The target was a Paenibacillus protein containing an antitoxin Xre/MbcA/ParS-like toxin-binding domain, and the sequence used may cover just one domain. Its site was a largely helical surface that also took in a central loop and the C-terminal tail. The binder was an antibody Fv.

Target sequence: MRDIYLKEFKPENWANMVQIYQERYAQVDPAIRAKVVESKIPKEIQIVLLPDMGEYLLTWMDRKVPALGNETPLDYLKSEEGTKALKAAILRMPR

Starting Fv: VH: QVQLVQSGAEVKKPGSSVKVSCKASGGDFDEVFISWVRQAPGQGLEYLGEVFAGSNKANYNKKFKGRVTITADKSTSTAYMELSSLRSEDTAVYYCARRPLFVPPGETSSEYWGQGTMVTVSS VL: DVVMTQSPLSLPVTLGQPASISCRSSQSLLDSNGIYMLNWFQQRPGQSPRRLIYKSSIRDSGVPDRFSGSGSGTDFTLKISRVEAEDVGVYYCMQTIQLPYTFGQGTKLEIK

The two are predicted to dock like this:
Amino acid sequence: MRDIYLKEFKPENWANMVQIYQERYAQVDPAIRAKVVESKIPKEIQIVLLPDMGEYLLTWMDRKVPALGNETPLDYLKSEEGTKALKAAILRMPR
Amino acid sequence: QVQLVQSGAEVKKPGSSVKVSCKASGGDFDEVFISWVRQAPGQGLEYLGEVFAGSNKANYNKKFKGRVTITADKSTSTAYMELSSLRSEDTAVYYCARRPLFVPPGETSSEYWGQGTMVTVSS
Amino acid sequence: DVVMTQSPLSLPVTLGQPASISCRSSQSLLDSNGIYMLNWFQQRPGQSPRRLIYKSSIRDSGVPDRFSGSGSGTDFTLKISRVEAEDVGVYYCMQTIQLPYTFGQGTKLEIK
């Protein structure tokens, strides 16, 4: 699972997504942002996911996710390659 | 397997409100979006908004600003759409639809629709 | 709002023949990830809509492979390679590039 995502990862696409989400992120309830800011979730992932998922992002980080090969997002974040793979998985989400 | 069952038809007077329910069964409810679309008689489709069921975070079509509220109740696996200050032009069939947050590699998304709820607004 | 324009609005087709439905948007549907945010729906007579295609070309689960989507920029096409009797209904495109999401006016497909 991770290797498939890692091969798909394009840093330019991720950077563009983060840029597009800045305005939506700024409109998230400050109380919710404050809760997530204290987490170990990378800021760019907070920017991209919080506008759609809200506080569920905190729960999701600890869930075994089938799309991640039944690993958790936190497990992916333990390495640089895992973080790139997680970003690639986020880019694949249907919208 | 996955089913969305909506509440029954409603007849309403102008100026009143309607709340349509959409009960999901046969799947995970926490990691899905529930969207609402309406169709006036003999007309096309119009998007109202959606809610992420895991967090109750909603996004709306601004055309309905202040009149539509979309919510989800995880404990009952039910989404709701409430439309206030009803007008005759709000007469339509109202549909809910469910799509997943994630699709694993090698799989494709499935979108499931409720049967529709007729709302008639007349004096 | 993004305006979605379908053509033709009425499409009589001989059973077993191909059909093609066009959808044009008032602005590009390319998102920041290089993906075209365009869906296709089918509504059979008396039924709820059904998504056929998402992200311009990906078939929804369980959709027959005679349905295909293509296009780029502002111009998109739904093709049915061999029309069957069950394909009668109204077809809609919908953009998901920005809120509010908007539909085309619909194309009524009939067997002649």

All structures and outcomes were computed rather than measured, with changes in binding read from how a structure predictor scored each variant's interface. Binder residues carry H: (heavy) or L: (light), target residues have no prefix, and numbering is sequential along each chain. Each step was built on and compared with the best design so far, called the reference.

Step 1 changed H:phenylalanine 52, which lay against Met53 and Tyr56, to arginine. Predicted binding was sharply reduced, and the substitution was dropped. The complex could not be modelled reliably, but a charged side chain was probably a poor replacement for a ring on this nonpolar patch.

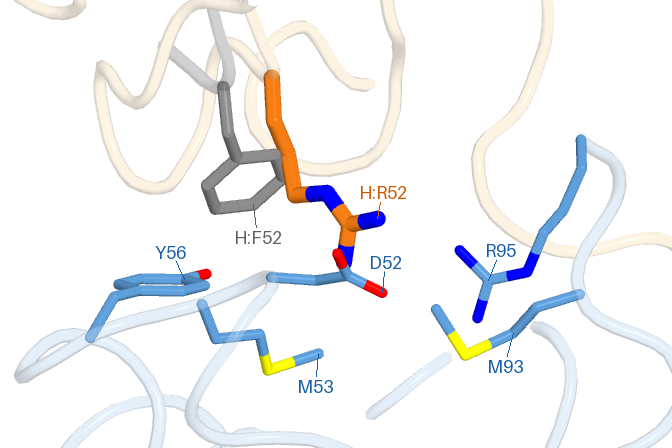
H:phenylalanine 52 to arginine near Met53 and Tyr56, with the old side chain gray, the new one orange and target residues blue. Throughout, dashed lines are the polar contacts of just the one model drawn; the text goes by what most predictions agree on, which may be fewer bonds.

Step 2 converted H:phenylalanine 102 to methionine in CDR-H3, where the ring had touched Trp60, Ala67 and Met93. The predicted effect was strongly positive, and this variant became the reference. Methionine kept those partners and also reached Ala89, while H:Asp28 gained a salt bridge to Arg63. A slim, flexible chain probably fitted this hydrophobic pocket better than a rigid ring.

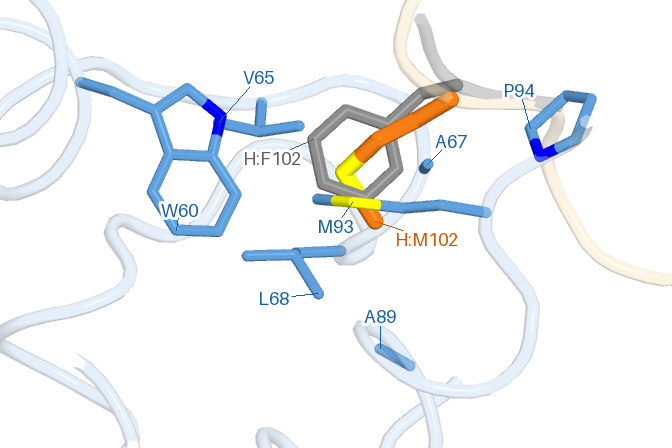
H:phenylalanine 102 to methionine among Trp60, Ala67, Ala89 and Met93.

In step 3, L:methionine 37, which rested on Arg95, went to leucine. Predicted binding was essentially unchanged, so the reference stayed. Leucine only grazed Arg95, and H:Asn59 picked up a hydrogen bond to Arg24. The packing on Arg95 may have mattered little, or its loss may have been offset.

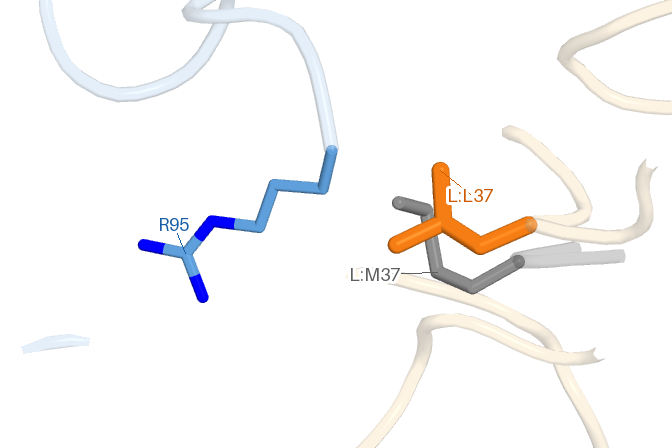
L:methionine 37 to leucine beside Arg95.

Step 4 took H:leucine 101, in contact with Met53, Trp60 and Met93, to isoleucine. Predicted affinity was much lower, and leucine was retained. Isoleucine still met both methionines but lost Trp60, and new contacts of H:Glu31 with Trp60 and H:Phe52 with Asp52 did not compensate. Because these isomers are similarly hydrophobic, the likely cause was shape, as isoleucine branches closer to the backbone.

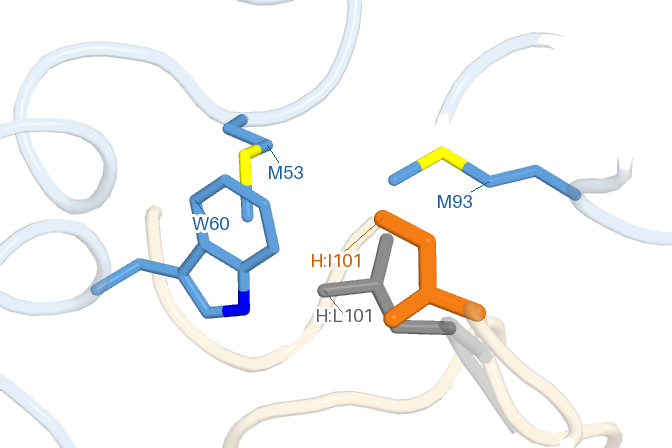
H:leucine 101 to isoleucine with Met53, Trp60 and Met93.

Step 5 combined H:phenylalanine 33 to proline, H:proline 100 to leucine and H:serine 109 to threonine. The phenylalanine had leaned on Asp52, and the other two had brushed Pro94. The variant was far inferior by the score and was discarded. It gave no trustworthy binding geometry. Adding one proline and removing another may have reshaped the loops, though no single substitution could be blamed.

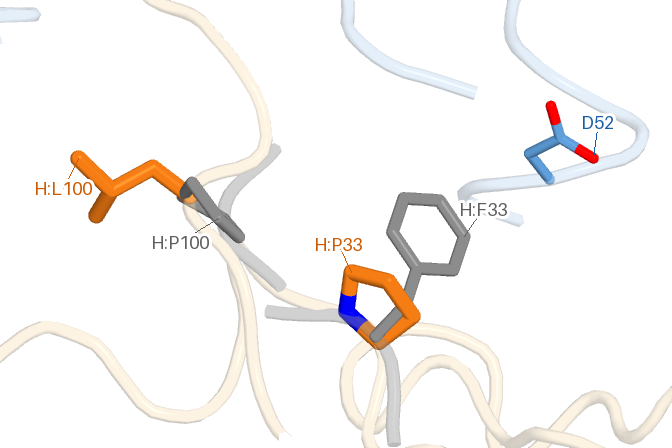
H:phenylalanine 33 to proline and H:proline 100 to leucine, with Asp52.

Step 6 changed H:valine 103 to isoleucine, H:proline 105 to threonine and L:serine 32 to alanine. The valine had touched Pro94, the proline Met1, Ile4, Tyr5 and Arg92, and the serine Asn16 and Met17. Predicted binding was reduced, and none was kept. H:Ile103 only skimmed Ala67 and Pro94, while H:Thr105 held Met1 and hydrogen-bonded to Tyr5 but lost Ile4 and Arg92. L:Ala32 kept its neighbours and bonded to Asn13 through its own backbone. Looser CDR-H3 packing was a plausible cause.

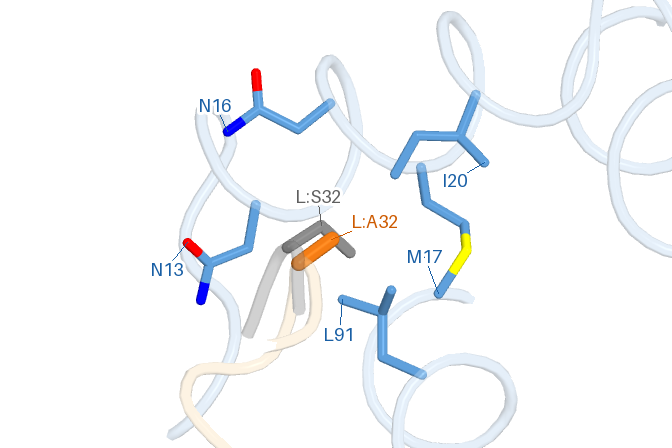
L:serine 32 to alanine near Asn13, Asn16 and Met17.

In step 7, H:methionine 102, seated among Trp60, Ala67, Ala89 and Met93, was changed to tryptophan. The predicted effect was strongly negative, so methionine stayed. The Fv could not be placed with confidence, and the indole was probably too bulky for a pocket that had already favored methionine over phenylalanine.

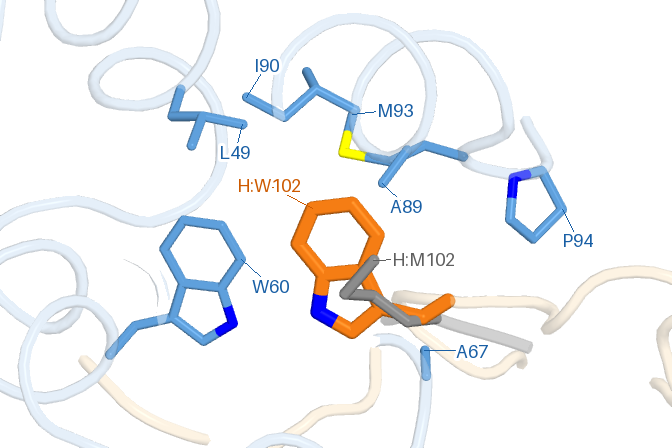
H:methionine 102 to tryptophan with Trp60, Ala67, Ala89 and Met93.

Step 8 brought together H:proline 104 to tyrosine, H:proline 105 to phenylalanine and L:lysine 55 to aspartate. H:Pro104 had contacted Ala67, H:Pro105 had covered Met1, Ile4, Tyr5 and Arg92, and the lysine had hydrogen-bonded to the Arg92 backbone. Predicted affinity was about the same, and the reference stood. Tyrosine lay on Pro66, phenylalanine preserved the contacts of H:Pro105, and aspartate found no stable partner. L:Ser32 also lost Met17. This part of CDR-H3 seemed to accept larger rings, although gains and losses could have cancelled.

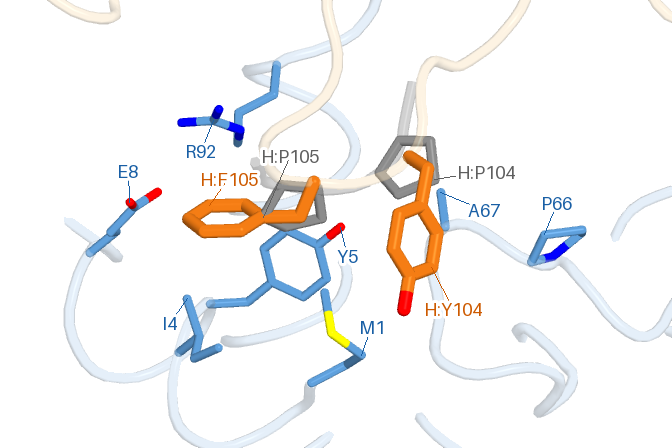
H:proline 104 to tyrosine and H:proline 105 to phenylalanine near Met1, Ile4, Tyr5, Pro66 and Arg92.

Step 9 changed H:phenylalanine 52 to isoleucine, H:arginine 99 to glutamate and H:methionine 102 to glutamine. The ring had sat on Met53 and Tyr56, the arginine had lightly touched Pro94 and Arg95, and the methionine had occupied the Trp60 pocket. Predicted binding was greatly reduced, and the set was dropped. No dependable complex emerged. A polar amide in the pocket, the missing ring and the charge reversal could each have contributed.

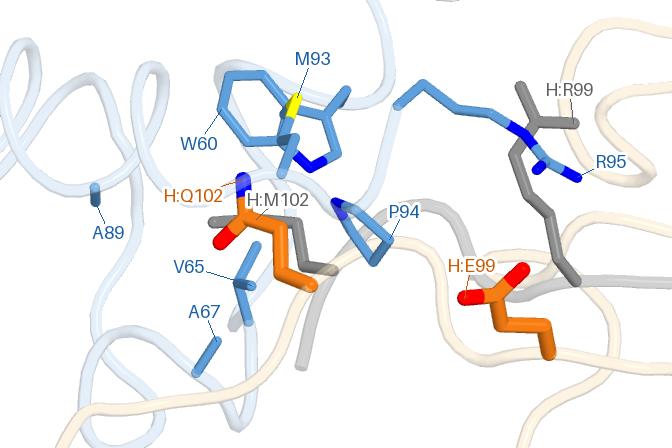
H:methionine 102 to glutamine and H:arginine 99 to glutamate with Trp60, Met93, Pro94 and Arg95.

Step 10 converted L:asparagine 33, which touched Leu91 and hydrogen-bonded to its backbone, to leucine. The variant was roughly level by the score and was not adopted. Leucine gave up the bond but lay against both Asn13 and Leu91, perhaps an even trade.

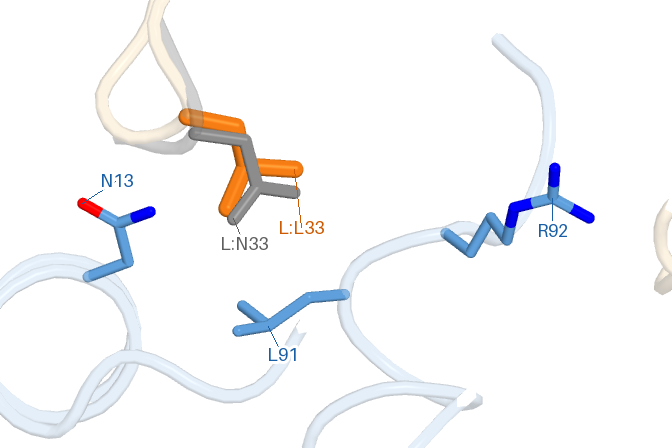
L:asparagine 33 to leucine near Asn13 and Leu91.

In step 11, L:serine 32, against Asn16 and Met17, went to threonine. The predicted effect was neutral, leaving the reference in place. Threonine kept those contacts, reached Ile20 and hydrogen-bonded to Asn13 through its own backbone. These additions apparently counted for little.

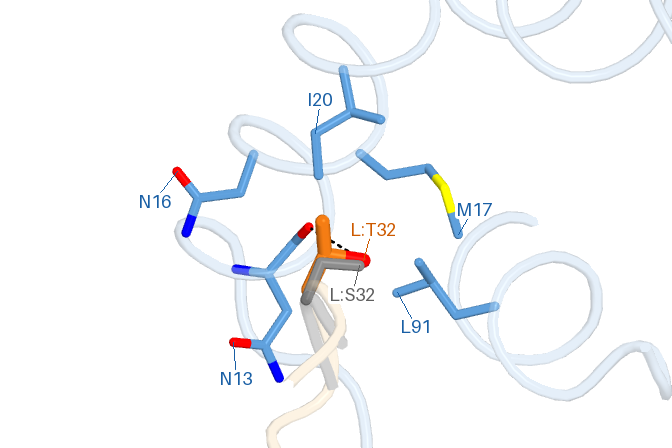
L:serine 32 to threonine with Asn13, Asn16, Met17 and Ile20.

Step 12 combined H:serine 55 to aspartate, H:methionine 102 back to phenylalanine and L:methionine 37 to tyrosine. The serine had bonded to the Met53 backbone while touching Gly54 and Tyr56, H:Met102 had filled the Trp60 pocket, and L:Met37 had met Arg95. Predicted affinity was lower, and the reference held. Aspartate lost the hydrogen bond, phenylalanine contacted Ile90 in place of Ala89, and tyrosine added Ile20. Elsewhere, CDR-H3 gained backbone bonds to Arg92, while L:Asn33 lost its bond to Leu91. Step 2 pointed to the restored ring as a likely cost, and aspartate's inability to donate a side-chain hydrogen bond may have added to it.

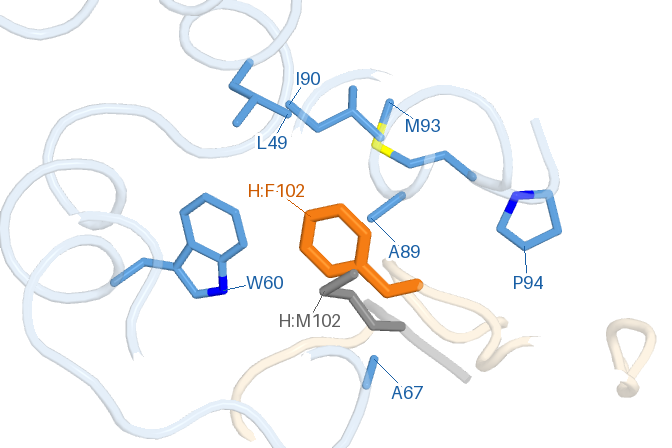
H:methionine 102 to phenylalanine among Trp60, Ala89, Ile90 and Met93.

Step 13 took H:lysine 57, hydrogen-bonded to the Pro51 backbone, to threonine. Predicted binding was improved, making this the new reference. Threonine settled against Asp52 and Gly54 and bonded to the Gly54 backbone. H:Asn59 gained a bond to Arg24, although the H:Asp28 salt bridge and the contact of L:Ser32 with Met17 disappeared. A short polar side chain probably fitted this stretch of backbone more snugly than a long, mobile lysine.

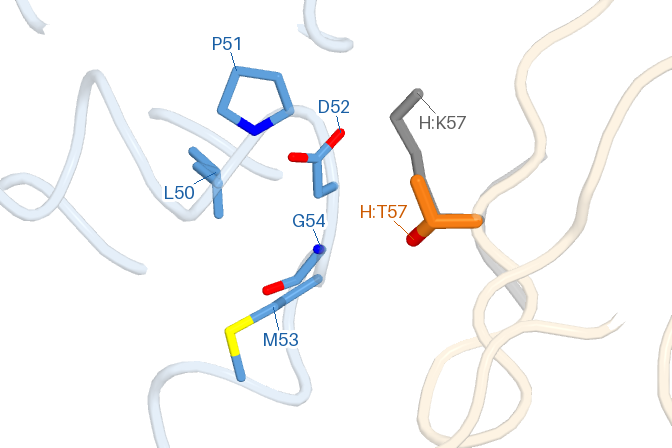
H:lysine 57 to threonine beside Pro51, Asp52 and Gly54.

Step 14 changed H:phenylalanine 33, which lay against Asp52, to arginine. By the score the variant was far inferior, and phenylalanine remained. Rather than pairing with Asp52, arginine bonded to the Pro94 backbone and came close to Arg95. H:Phe52 and H:Ser55 both lost Tyr56, and the serine lost its bond to Met53. Charge repulsion and a disturbed CDR-H2 likely outweighed new salt bridges from H:Asp28 and H:Asp30 to Arg63.

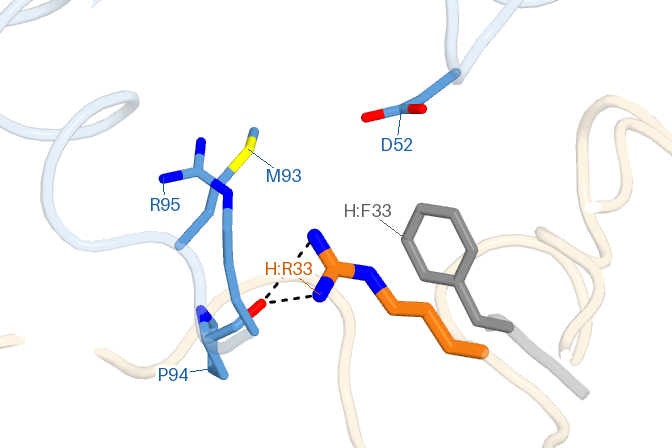
H:phenylalanine 33 to arginine with Asp52, Pro94 and Arg95.

Step 15 combined H:alanine 53 to proline, L:leucine 30 to valine and L:serine 32 to alanine. Only the serine had a steady target contact, with Asn13. The predicted effect was positive, and all three entered the reference. Proline made no lasting contact, valine grazed Ile20, and alanine touched Leu91 while its backbone bonded to Asn13. L:Lys55 gained Pro94, whereas H:Asn59 lost its bond to Arg24 and L:Thr96 its packing on Arg95. Stiffer or subtly shifted loops may have helped, but the credit could not be divided, and the Asn13 bond had appeared in steps 6 and 11 without a net gain.

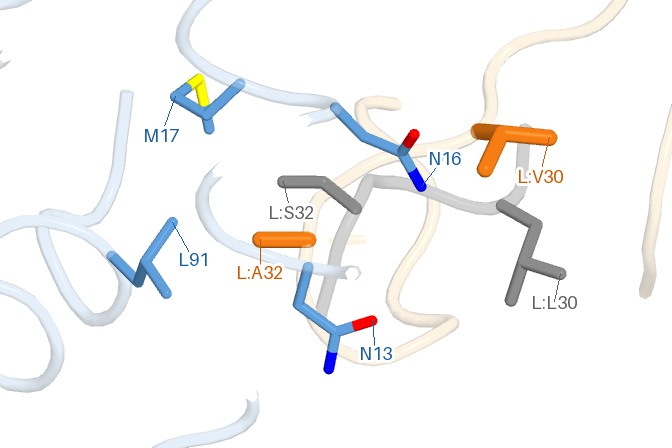
L:serine 32 to alanine and L:leucine 30 to valine near Asn13, Asn16, Met17 and Leu91.

The best design overall carried H:Pro53, H:Thr57, H:Met102, L:Val30 and L:Ala32. Its predicted affinity was much higher than that of the starting Fv, and its interface was modelled with confidence.

Final Fv: VH: QVQLVQSGAEVKKPGSSVKVSCKASGGDFDEVFISWVRQAPGQGLEYLGEVFPGSNTANYNKKFKGRVTITADKSTSTAYMELSSLRSEDTAVYYCARRPLMVPPGETSSEYWGQGTMVTVSS VL: DVVMTQSPLSLPVTLGQPASISCRSSQSLVDANGIYMLNWFQQRPGQSPRRLIYKSSIRDSGVPDRFSGSGSGTDFTLKISRVEAEDVGVYYCMQTIQLPYTFGQGTKLEIK

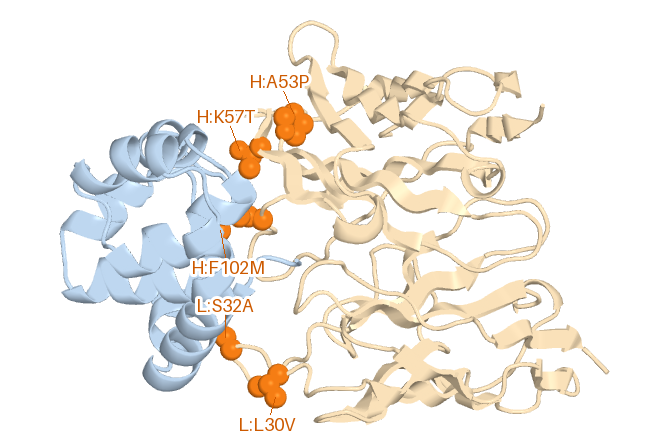
The whole final complex, with the target pale blue, the binder pale orange and side chains that differ from the start as orange spheres.

Above all, the predictions favored a closely fitted hydrophobic centre: flexible methionine at H:102 among Trp60, Ala67, Ala89 and Met93, and leucine at H:101 against Met53 and Met93. Around it they favored phenylalanine at H:52 and H:33 and small hydroxyl residues along the backbone of Met53 and Gly54, with firmer support for threonine at H:57 than for serine at H:55. H:Pro53, L:Val30 and L:Ala32 were supported only as a set. Single substitutions at L:32, L:33 and L:37 made little difference, and rings at H:104 and H:105 appeared tolerated. The changes to avoid, as modelled, were aromatic bulk at H:102, branching near the backbone at H:101, and arginine at H:52 or H:33, even with the acidic Asp52 close by.